Mutating a minibinder against an HD domain-containing protein from Luteolibacter ambystomatis

Target sequence: MAATAHRGQFLKRTKIPYIVHCIGVASAVHVAFGCQDPEVIAAAIMHHLIEKTKVSKESIHRKFGARVALIIDVLTKPEERRASTLYWERLTASTWESRLVKMADALDHLVSPAARLVERIPTGNKALALAFSSEPVIQRAKQILSARLDYTALQVKQRHEKRAKTSKKQIGLH

Starting binder sequence: MEELIKKLAKVLTPKMAEMFRDVLEEIREERKKAKNEEQKEHYESVEEILEALIEAYEERKKEEQ

Computed backbone of the complex, before any changes:
């Protein structure tokens, strides 16, 4: 009994959706968008990985320095829902590094197998709007995220067309 | 997952690997204070990822020597 449980548990924690998302965001920054900046990648890893821990922003500042700490700070959502406008205004005013990581966050939510796509499209479009500057990685992220949003919109449209079969059945069409 | 962790480890500098080790130690200390099984498992998940990232960095470092 115990041996069977151990055989199935290696790397099982890396399949938890929260952990998959943490690695997915960092992977999108590095692999998809082509960013090789280690501080940006560290910020992407750390922001989600420590979110539900007691690791403080001050600890991050001491360990990783001001640049990483600033990126993590800008990405931290306010506790109140009505503060959402300020969050996006802060991101819009922030550095390209923070905007890139947010675009990666949005992309990973759209590509996740467990994604609720209708709920993710509005956030994806807000993240796409952060792509207003000329950095090559921002422009690459813009192309990739835009294409994924277009694809996602088509998927949602096709699902809605299938649901419309009840009303078409009632009027006797095909 | 392991392949993605290896790719991420390739961008780490020695200073950043040290910083990730410091975070790992802080997480290990917080796990000792965990009050329930759910909290303990969450910290273990964070530790597993940090350990895998650091291990991948160390393996790359050996190959460069």
């Amino acid at each position: 009994m115990a041996a069977t449980a151990h055989r199935g548990q290696f790397l099982k924690r890396t399949k938890i959706p929260y952990i998959v998302h943490c690695i997915g965001v960092a992977s999108a920054v590095h692999v998809a968008f082509g960013c090789q900046d280690p501080e940006v990648i560290a910020a992407a890893i750390m922001h989600h990985l420590i979110e539900k821990t007691k690791v403080s922003k001050e600890s991050i500042h001491r360990k990783f320095g001001a640049r990483v700490a600033l990126i993590i700070d800008v990405l931290t959502k306010p506790e109140e829902r009505r503060a959402s406008t300020l969050y996006w205004e802060r991101l819009t005013a922030s550095t390209w590094e923070s905007r890139l990581v947010k675009m990666a966050d949005a992309l990973d939510h759209l590509v996740s197998p467990a994604a609720r796509l209708v709920e993710r499209i509005p956030t994806g479009n807000k993240a796409l709007a952060l792509a207003f500057s000329s950095e090559p990685v921002i422009q690459r992220a813009k192309q990739i995220l835009s294409a994924r949003l277009d694809y996602t919109a088509l998927q949602v449209k096709q699902r809605h067309e299938k649901r419309a079969k009840t009303s078409k059945k009632q009027i006797g069409l095909h | 997952m392991e392949e993605l962790i290896k790719k991420l480890a390739k961008v780490l500098t020695p200073k950043m690997a040290e910083m990730f080790r410091d975070v790992l130690e802080e997480i290990r200390e917080e796990r000792k204070k965990a009050k329930n099984e759910e909290q303990k498992e969450h910290y273990e998940s964070v530790e597993e990822i940090l350990e895998a990232l650091i291990e991948a960095y160390e393996e790359r470092k050996k190959e460069e020597q």

All structures and binding effects described here are computed predictions, not measurements.

1. What's the likely effect of p.Phe20Ser with p.Leu50Phe on the starting binder, our first parent? Prediction: Likely a large loss in binding. In the parent, Phe20 on helix 2 nestles against target Ala42, Ile45, Met46 and Phe64, while Leu50 on helix 3 meets target Leu49. The mutant cannot be placed reliably on the target. Small, polar serine probably leaves that hydrophobic patch uncovered, though the two mutations are not tested separately.

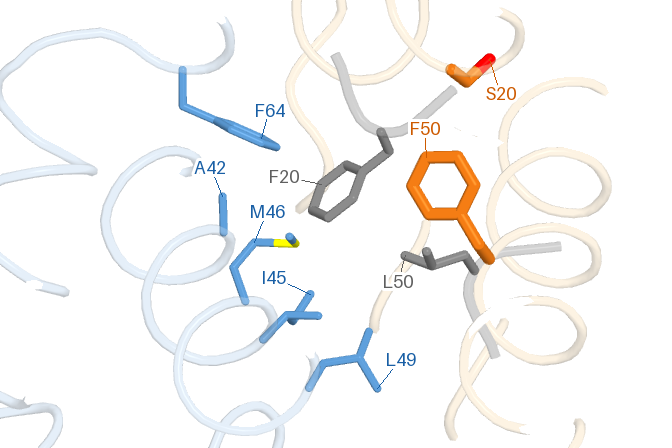
Binder p.Phe20Ser and p.Leu50Phe, overlaid on the parent's pose near target Ile45, Met46, Leu49 and Phe64, with old side chains gray, new ones orange and target residues blue. Throughout, dashed lines are the polar contacts of just the one model drawn; the text counts only contacts that most of the models share.

2. True or false: p.Phe20Ile, p.Glu41Leu and p.Glu44Gln together would cost the binder some of its binding. Prediction: True, much binding is lost. No dependable complex emerges. Isoleucine is hydrophobic, but may not fill the space of a phenyl ring. On helix 3, Glu41 only grazes target Arg13, whereas Glu44 forms a salt bridge with it that neutral glutamine cannot reproduce.

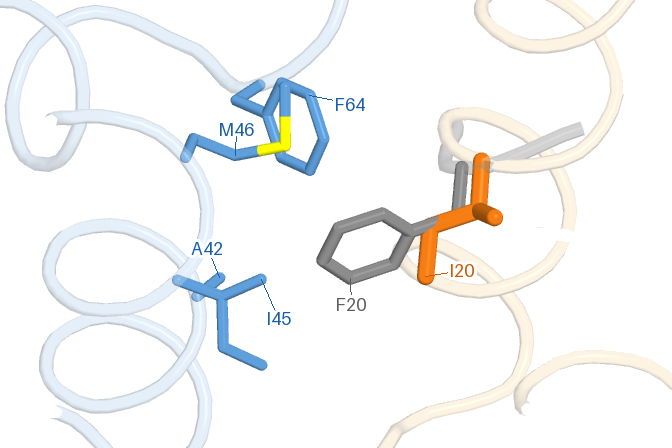
Binder p.Phe20Ile, overlaid on the parent's pose beside target Ala42, Ile45, Met46 and Phe64.

3. Does the mutant with p.Tyr43Asp and p.Glu44Asp hold onto the target as well as the parent? Prediction: No, it holds on far less well. Tyr43 rests on target Thr53, next to Glu44's salt bridge, and the mutant's placement is uncertain. Aspartate removes the ring at one position and shortens the acid at the other. It also favors helices poorly, so two in a row may unsettle helix 3.

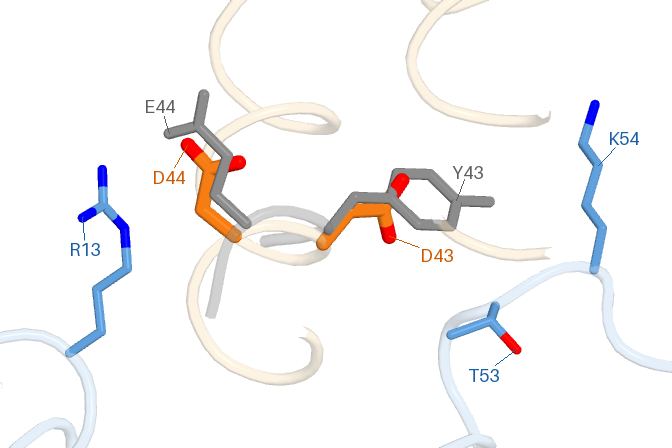
Binder p.Tyr43Asp and p.Glu44Asp, overlaid on the parent's pose near target Arg13, Thr53 and Lys54.

4. Would p.Leu4Glu, p.Phe20Ala and p.Leu53Phe hurt how this binder sticks? Prediction: Yes, they are expected to hurt badly. Leu4 on helix 1 lies against target Ile23 and Ser27, and Leu53 on helix 3 brushes target Ile45. No convincing arrangement is found for the mutant. Putting a charge beside target Ile23 and removing Phe20's ring are both plausible causes.

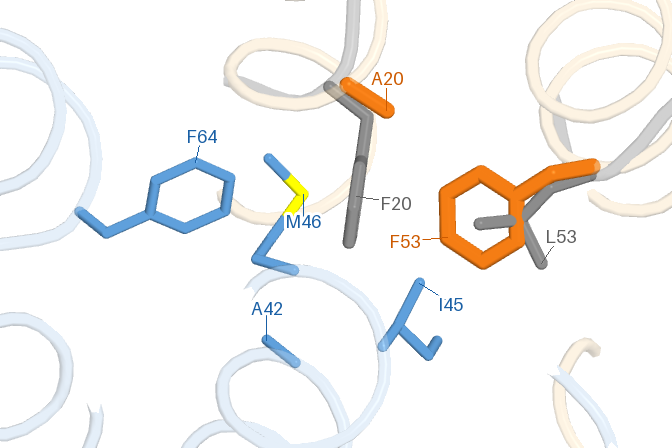
Binder p.Phe20Ala and p.Leu53Phe, overlaid on the parent's pose near target Ala42, Ile45, Met46 and Phe64.

5. What's the likely effect of p.Glu48Asp, p.Ile49Leu and p.Leu50Asp? Prediction: Likely a loss in binding. The binder sits differently on the target. Ile49 reaches target Thr14, Ile19, Ile23 and Leu49, but its replacement keeps only Ile23. Asp50 leaves target Leu49 for Ile23, and position 48 loses its faint contacts. A charge at position 50 probably suits this nonpolar surface poorly.

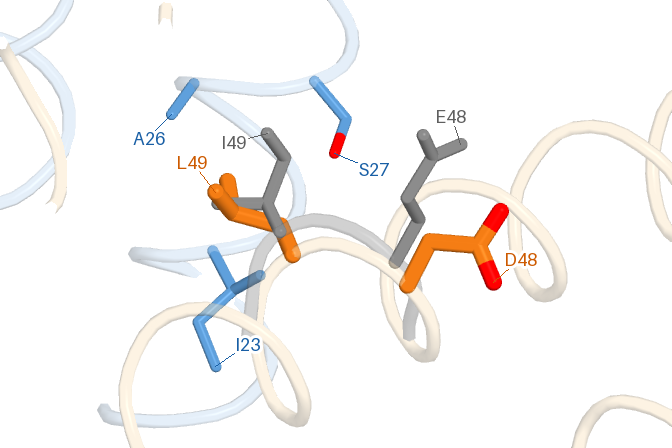
Binder p.Ile49Leu and p.Glu48Asp near target Ile23, Ala26 and Ser27, with the parent overlaid on the mutant's pose.

6. True or false: p.Val23Leu with p.Ser45Ala would cost the binder some binding. Prediction: False; it gains binding. On helix 2, Leu23 keeps valine's contacts with target Met46 and Phe64 and trades Lys63 for Val55. Ala45 on helix 3 meets target Ile19, as serine does. Longer hydrophobic reach, the removal of a hydroxyl beside Ile19 and better helix-forming residues could all contribute. This mutant becomes the parent.

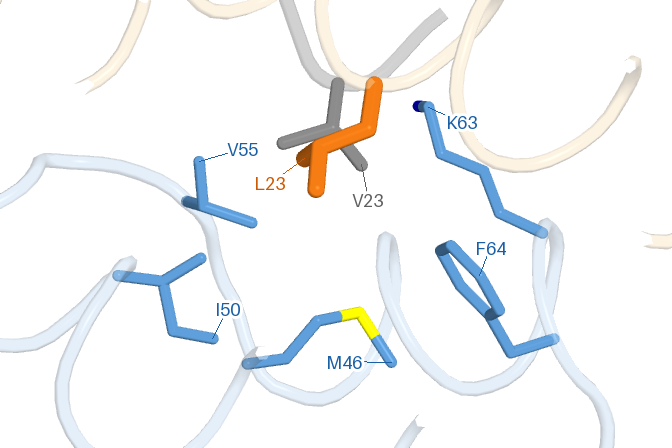
Binder p.Val23Leu among target Met46, Val55, Lys63 and Phe64.

7. Does the mutant with p.Leu23Met and p.Ile49Tyr still hold on as well as the parent? Prediction: No, its grip is far weaker. The parent's Leu23 meets target Met46, Val55 and Phe64, and its Ile49 meets target Ile19 and Leu49. The mutant has no reliable docking position. Tyrosine may be too bulky here, or flexible methionine may fit less snugly than leucine.

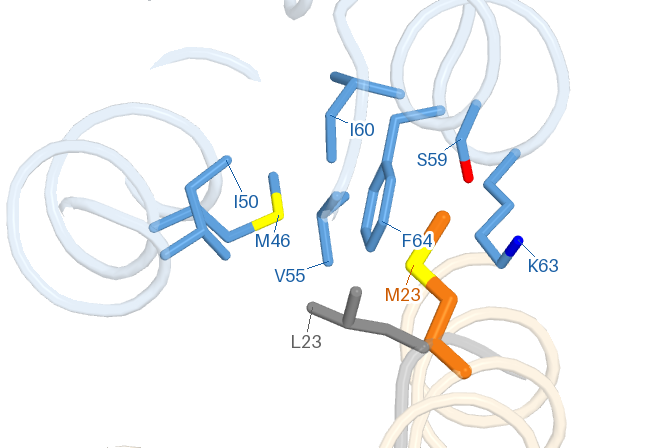
Binder p.Leu23Met, overlaid on the parent's pose near target Met46, Val55 and Phe64.

8. Would p.Phe20Gly with p.Glu38Tyr hurt how the binder sticks? Prediction: Yes, severely. The modelled complex becomes unreliable. Glu38 on helix 3 has no lasting contact with the target, so suspicion falls on Gly20, which has no side chain to cover Phe20's hydrophobic patch and may also loosen helix 2.

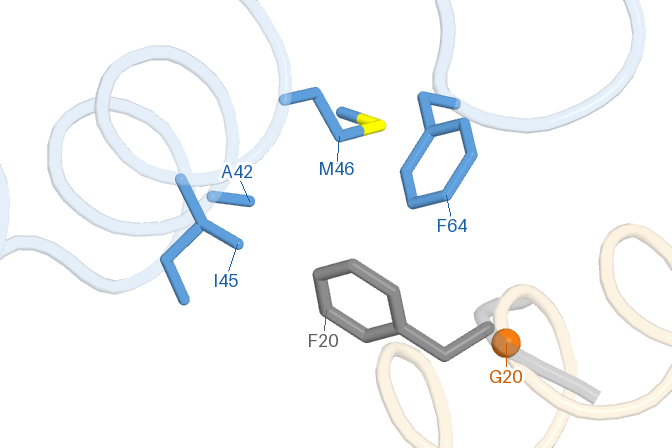
Binder p.Phe20Gly, overlaid on the parent's pose beside target Ala42, Ile45, Met46 and Phe64.

9. What's the likely effect of p.Met19Gly with p.Leu50Phe? Prediction: Likely a large gain in binding. Phe50 keeps leucine's contact with target Leu49 and adds Met46, while Gly19 on helix 2 only skims target Lys63 and Phe64, where methionine packs. Binder Leu23 picks up target Leu49 and Lys63, and binder Thr13 finds target Pro38, although binder Val46 and Ile49 leave target Leu49. The ring may fill the hydrophobic surface better, or glycine may let the helices settle differently. Since p.Leu50Phe also appears in mutant 1, the loss there points toward p.Phe20Ser. Both new mutations pass into the parent.

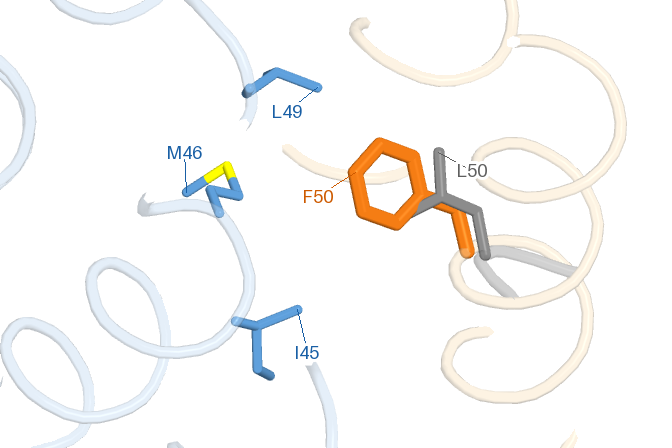
Binder p.Leu50Phe beside target Ile45, Met46 and Leu49.

10. True or false: p.Glu41Gly, p.Glu48Ile and p.Glu51Thr would cost the binder some binding. Prediction: False; binding improves. All three lie on helix 3. Ile48 packs against target Ile19, which glutamate only grazes, and this hydrophobic pairing is a plausible source of the gain. Gly41 scarcely reaches the target, and position 51 stays clear of it. Binder Val46 regains target Leu49, while binder Leu23 loses target Met46 and binder His42 loses a hydrogen bond to target Lys52's backbone. All three mutations are carried forward.

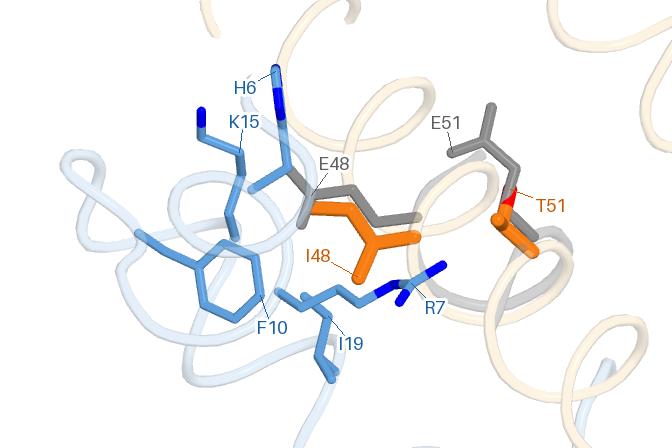
Binder p.Glu48Ile and p.Glu51Thr, shown with target Phe10, Lys15 and Ile19.

11. Does the mutant with p.Phe20Pro, p.Gln39Ser and p.Val46Asp hold on as well as the parent? Prediction: No, far less well. Pro20 retains only target Phe64 from the ring's patch, and proline tends to disrupt a helix. On helix 3, Asp46 hydrogen-bonds to target Tyr18 but gives up valine's contact with target Leu49, and Ser39 loses a slight touch on target Lys54. The new hydrogen bond seems poor compensation for the lost packing.

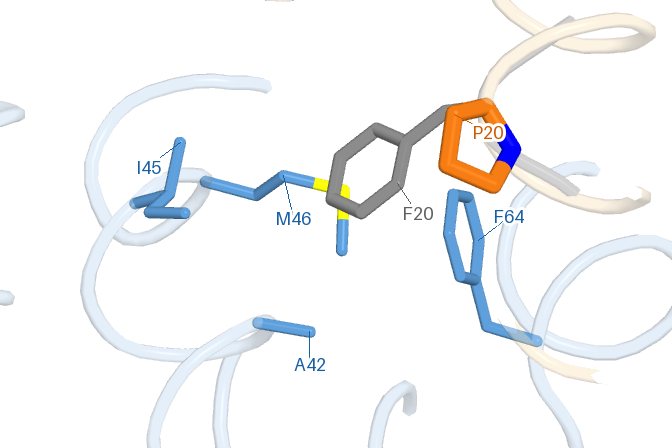
Binder p.Phe20Pro beside target Ala42, Ile45, Met46 and Phe64.

12. Would p.Lys15Arg with p.Gln39Met hurt how the binder sticks? Prediction: No, likely no real effect. Arg15 on helix 2 drops lysine's glancing contact with target Phe64, and Met39 merely brushes target Lys52, Thr53 and Lys54. Binder His42 recovers its bond to target Lys52's backbone, without evident benefit. Both mutated positions appear peripheral, and the parent stays.

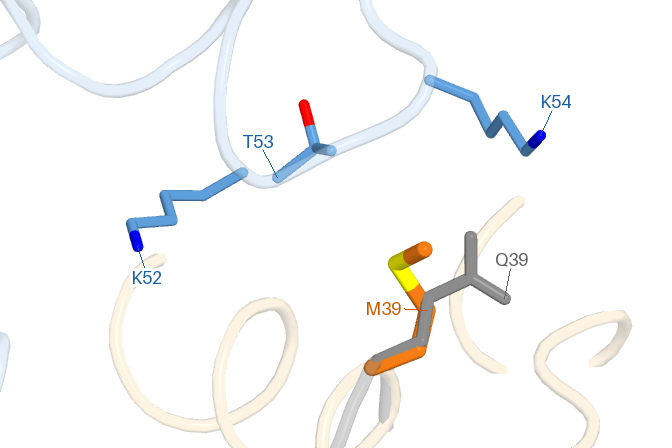
Binder p.Gln39Met near target Lys52, Thr53 and Lys54.

13. What's the likely effect of p.Glu30Lys with p.Leu53Phe? Prediction: Likely a loss in binding. Lys30 on helix 2 leans on target Val55, but puts a positive charge where glutamate grazes target Lys54. Phe53 meets target Ile45, just as leucine does. Binder Leu8 loses target Ile23, binder Val46 loses target Tyr18, and binder Tyr43 loses its hydrogen bond to target Lys54's backbone. Charge repulsion or crowding by the ring could be responsible.

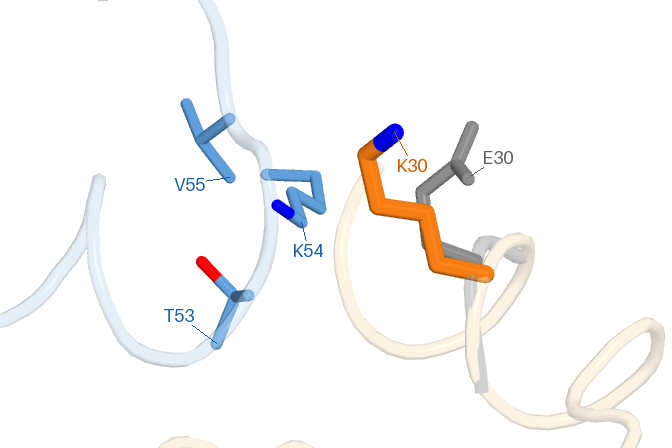
Binder p.Glu30Lys near target Thr53, Lys54 and Val55.

14. True or false: p.His42Asp with p.Glu44Leu would cost the binder some binding. Prediction: False; binding is about the same. The parent's Glu44 now forms its salt bridge with target Lys15. Leu44 gives that up and rests on target Lys12, but Asp42 takes over the bridge while keeping histidine's contact with target Lys52. The two helix 3 mutations may offset each other, and neither is kept.

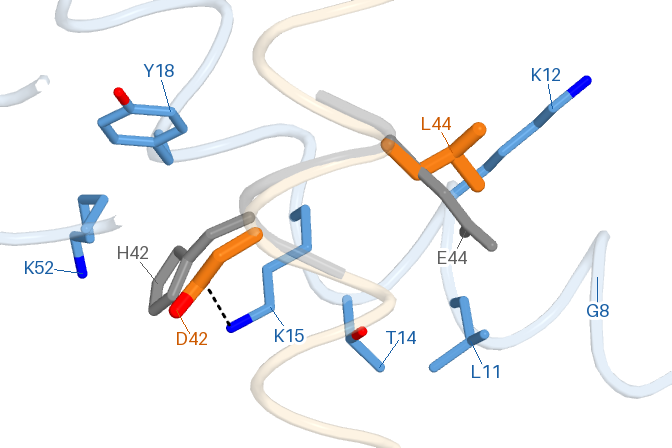
Binder p.His42Asp and p.Glu44Leu near target Lys12, Lys15 and Lys52.

15. Does the mutant with p.Leu23Trp, p.Ile27Tyr and p.His42Gln hold on as well as the parent? Prediction: No, it holds on much more weakly. Trp23 gains target Met46 but loses Phe64, Tyr27 presses on target Thr53 where isoleucine only brushes, and Gln42 moves from target Lys52 to Pro17 and Tyr18. Binder Leu4 leaves target Ile23, and both Tyr43's hydrogen bond and Glu44's salt bridge disappear. Two large rings on helix 2 may push the binder out of its close fit.

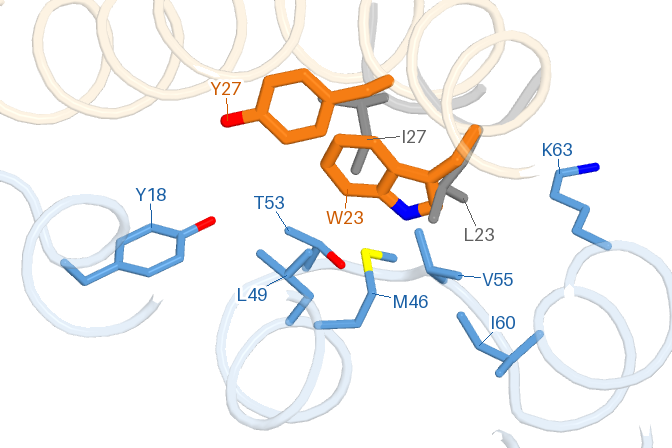
Binder p.Leu23Trp and p.Ile27Tyr among target Met46, Leu49, Thr53 and Val55.

16. Would p.Met16Ile with p.Tyr43Leu hurt how the binder sticks? Prediction: No, likely little change. Ile16 on helix 2 keeps target Phe64 and exchanges Glu39 for Ala42. Leu43 still rests on target Thr53, though it cannot make tyrosine's hydrogen bond to target Lys54's backbone. Nonpolar packing may be enough at both positions. The parent is unchanged.

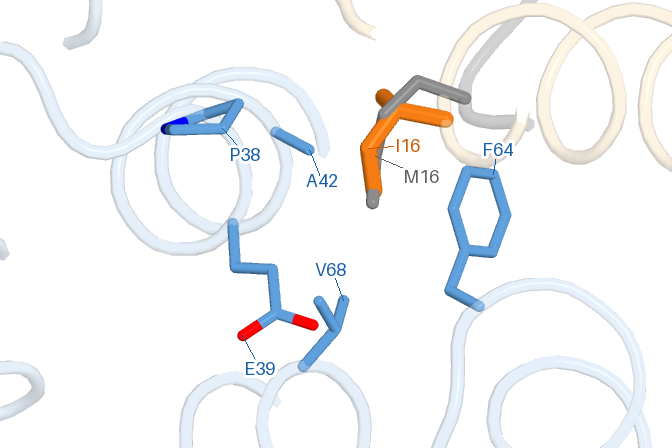
Binder p.Met16Ile near target Glu39, Ala42 and Phe64.

The best design overall is mutant 10, which is predicted to bind far better than the start and has a confidently modelled interface. It carries p.Met19Gly, p.Val23Leu, p.Glu41Gly, p.Ser45Ala, p.Glu48Ile, p.Leu50Phe and p.Glu51Thr.

Final binder sequence: MEELIKKLAKVLTPKMAEGFRDLLEEIREERKKAKNEEQKGHYEAVEIIFTALIEAYEERKKEEQ

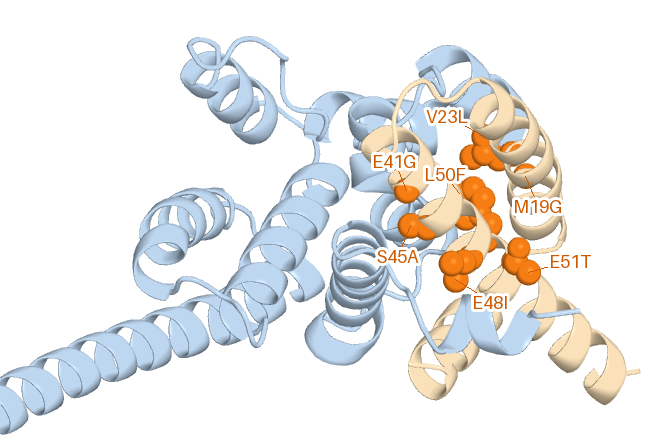
The final complex, with the target pale blue, the binder pale orange and side chains that differ from the start as orange spheres.

The predictions favor a binder that covers this target's hydrophobic surface with well-fitted side chains. Binder Phe20 appears central, spanning target Ala42, Ile45, Met46 and Phe64: every mutant replacing it fares far worse, although each has other mutations too. Beside it, the favored design has a medium aliphatic residue, Leu23, against target Leu49, Val55 and Phe64, and an aromatic one, Phe50, against target Met46, with Gly19 in place of methionine. Small Ala45 and branched Ile48 and Ile49 gather around target Ile19, while binder Leu4, Leu8 and Val11 cover target Ile23, His30 and Ile41.

At the edges, the favored design pairs acids with lysines: binder Glu26 with target Lys63, and binder Glu44 with target Lys15, a role that Asp42 can apparently take over. Binder positions 15, 16 and 39 seem more tolerant, and position 43 accepts tyrosine or leucine. As far as these combined mutations can tell, the predictions argue against charges at hydrophobic binder positions 4, 43, 46 and 50, large rings at 23, 27, 49 and 53, and above all giving up the ring at 20.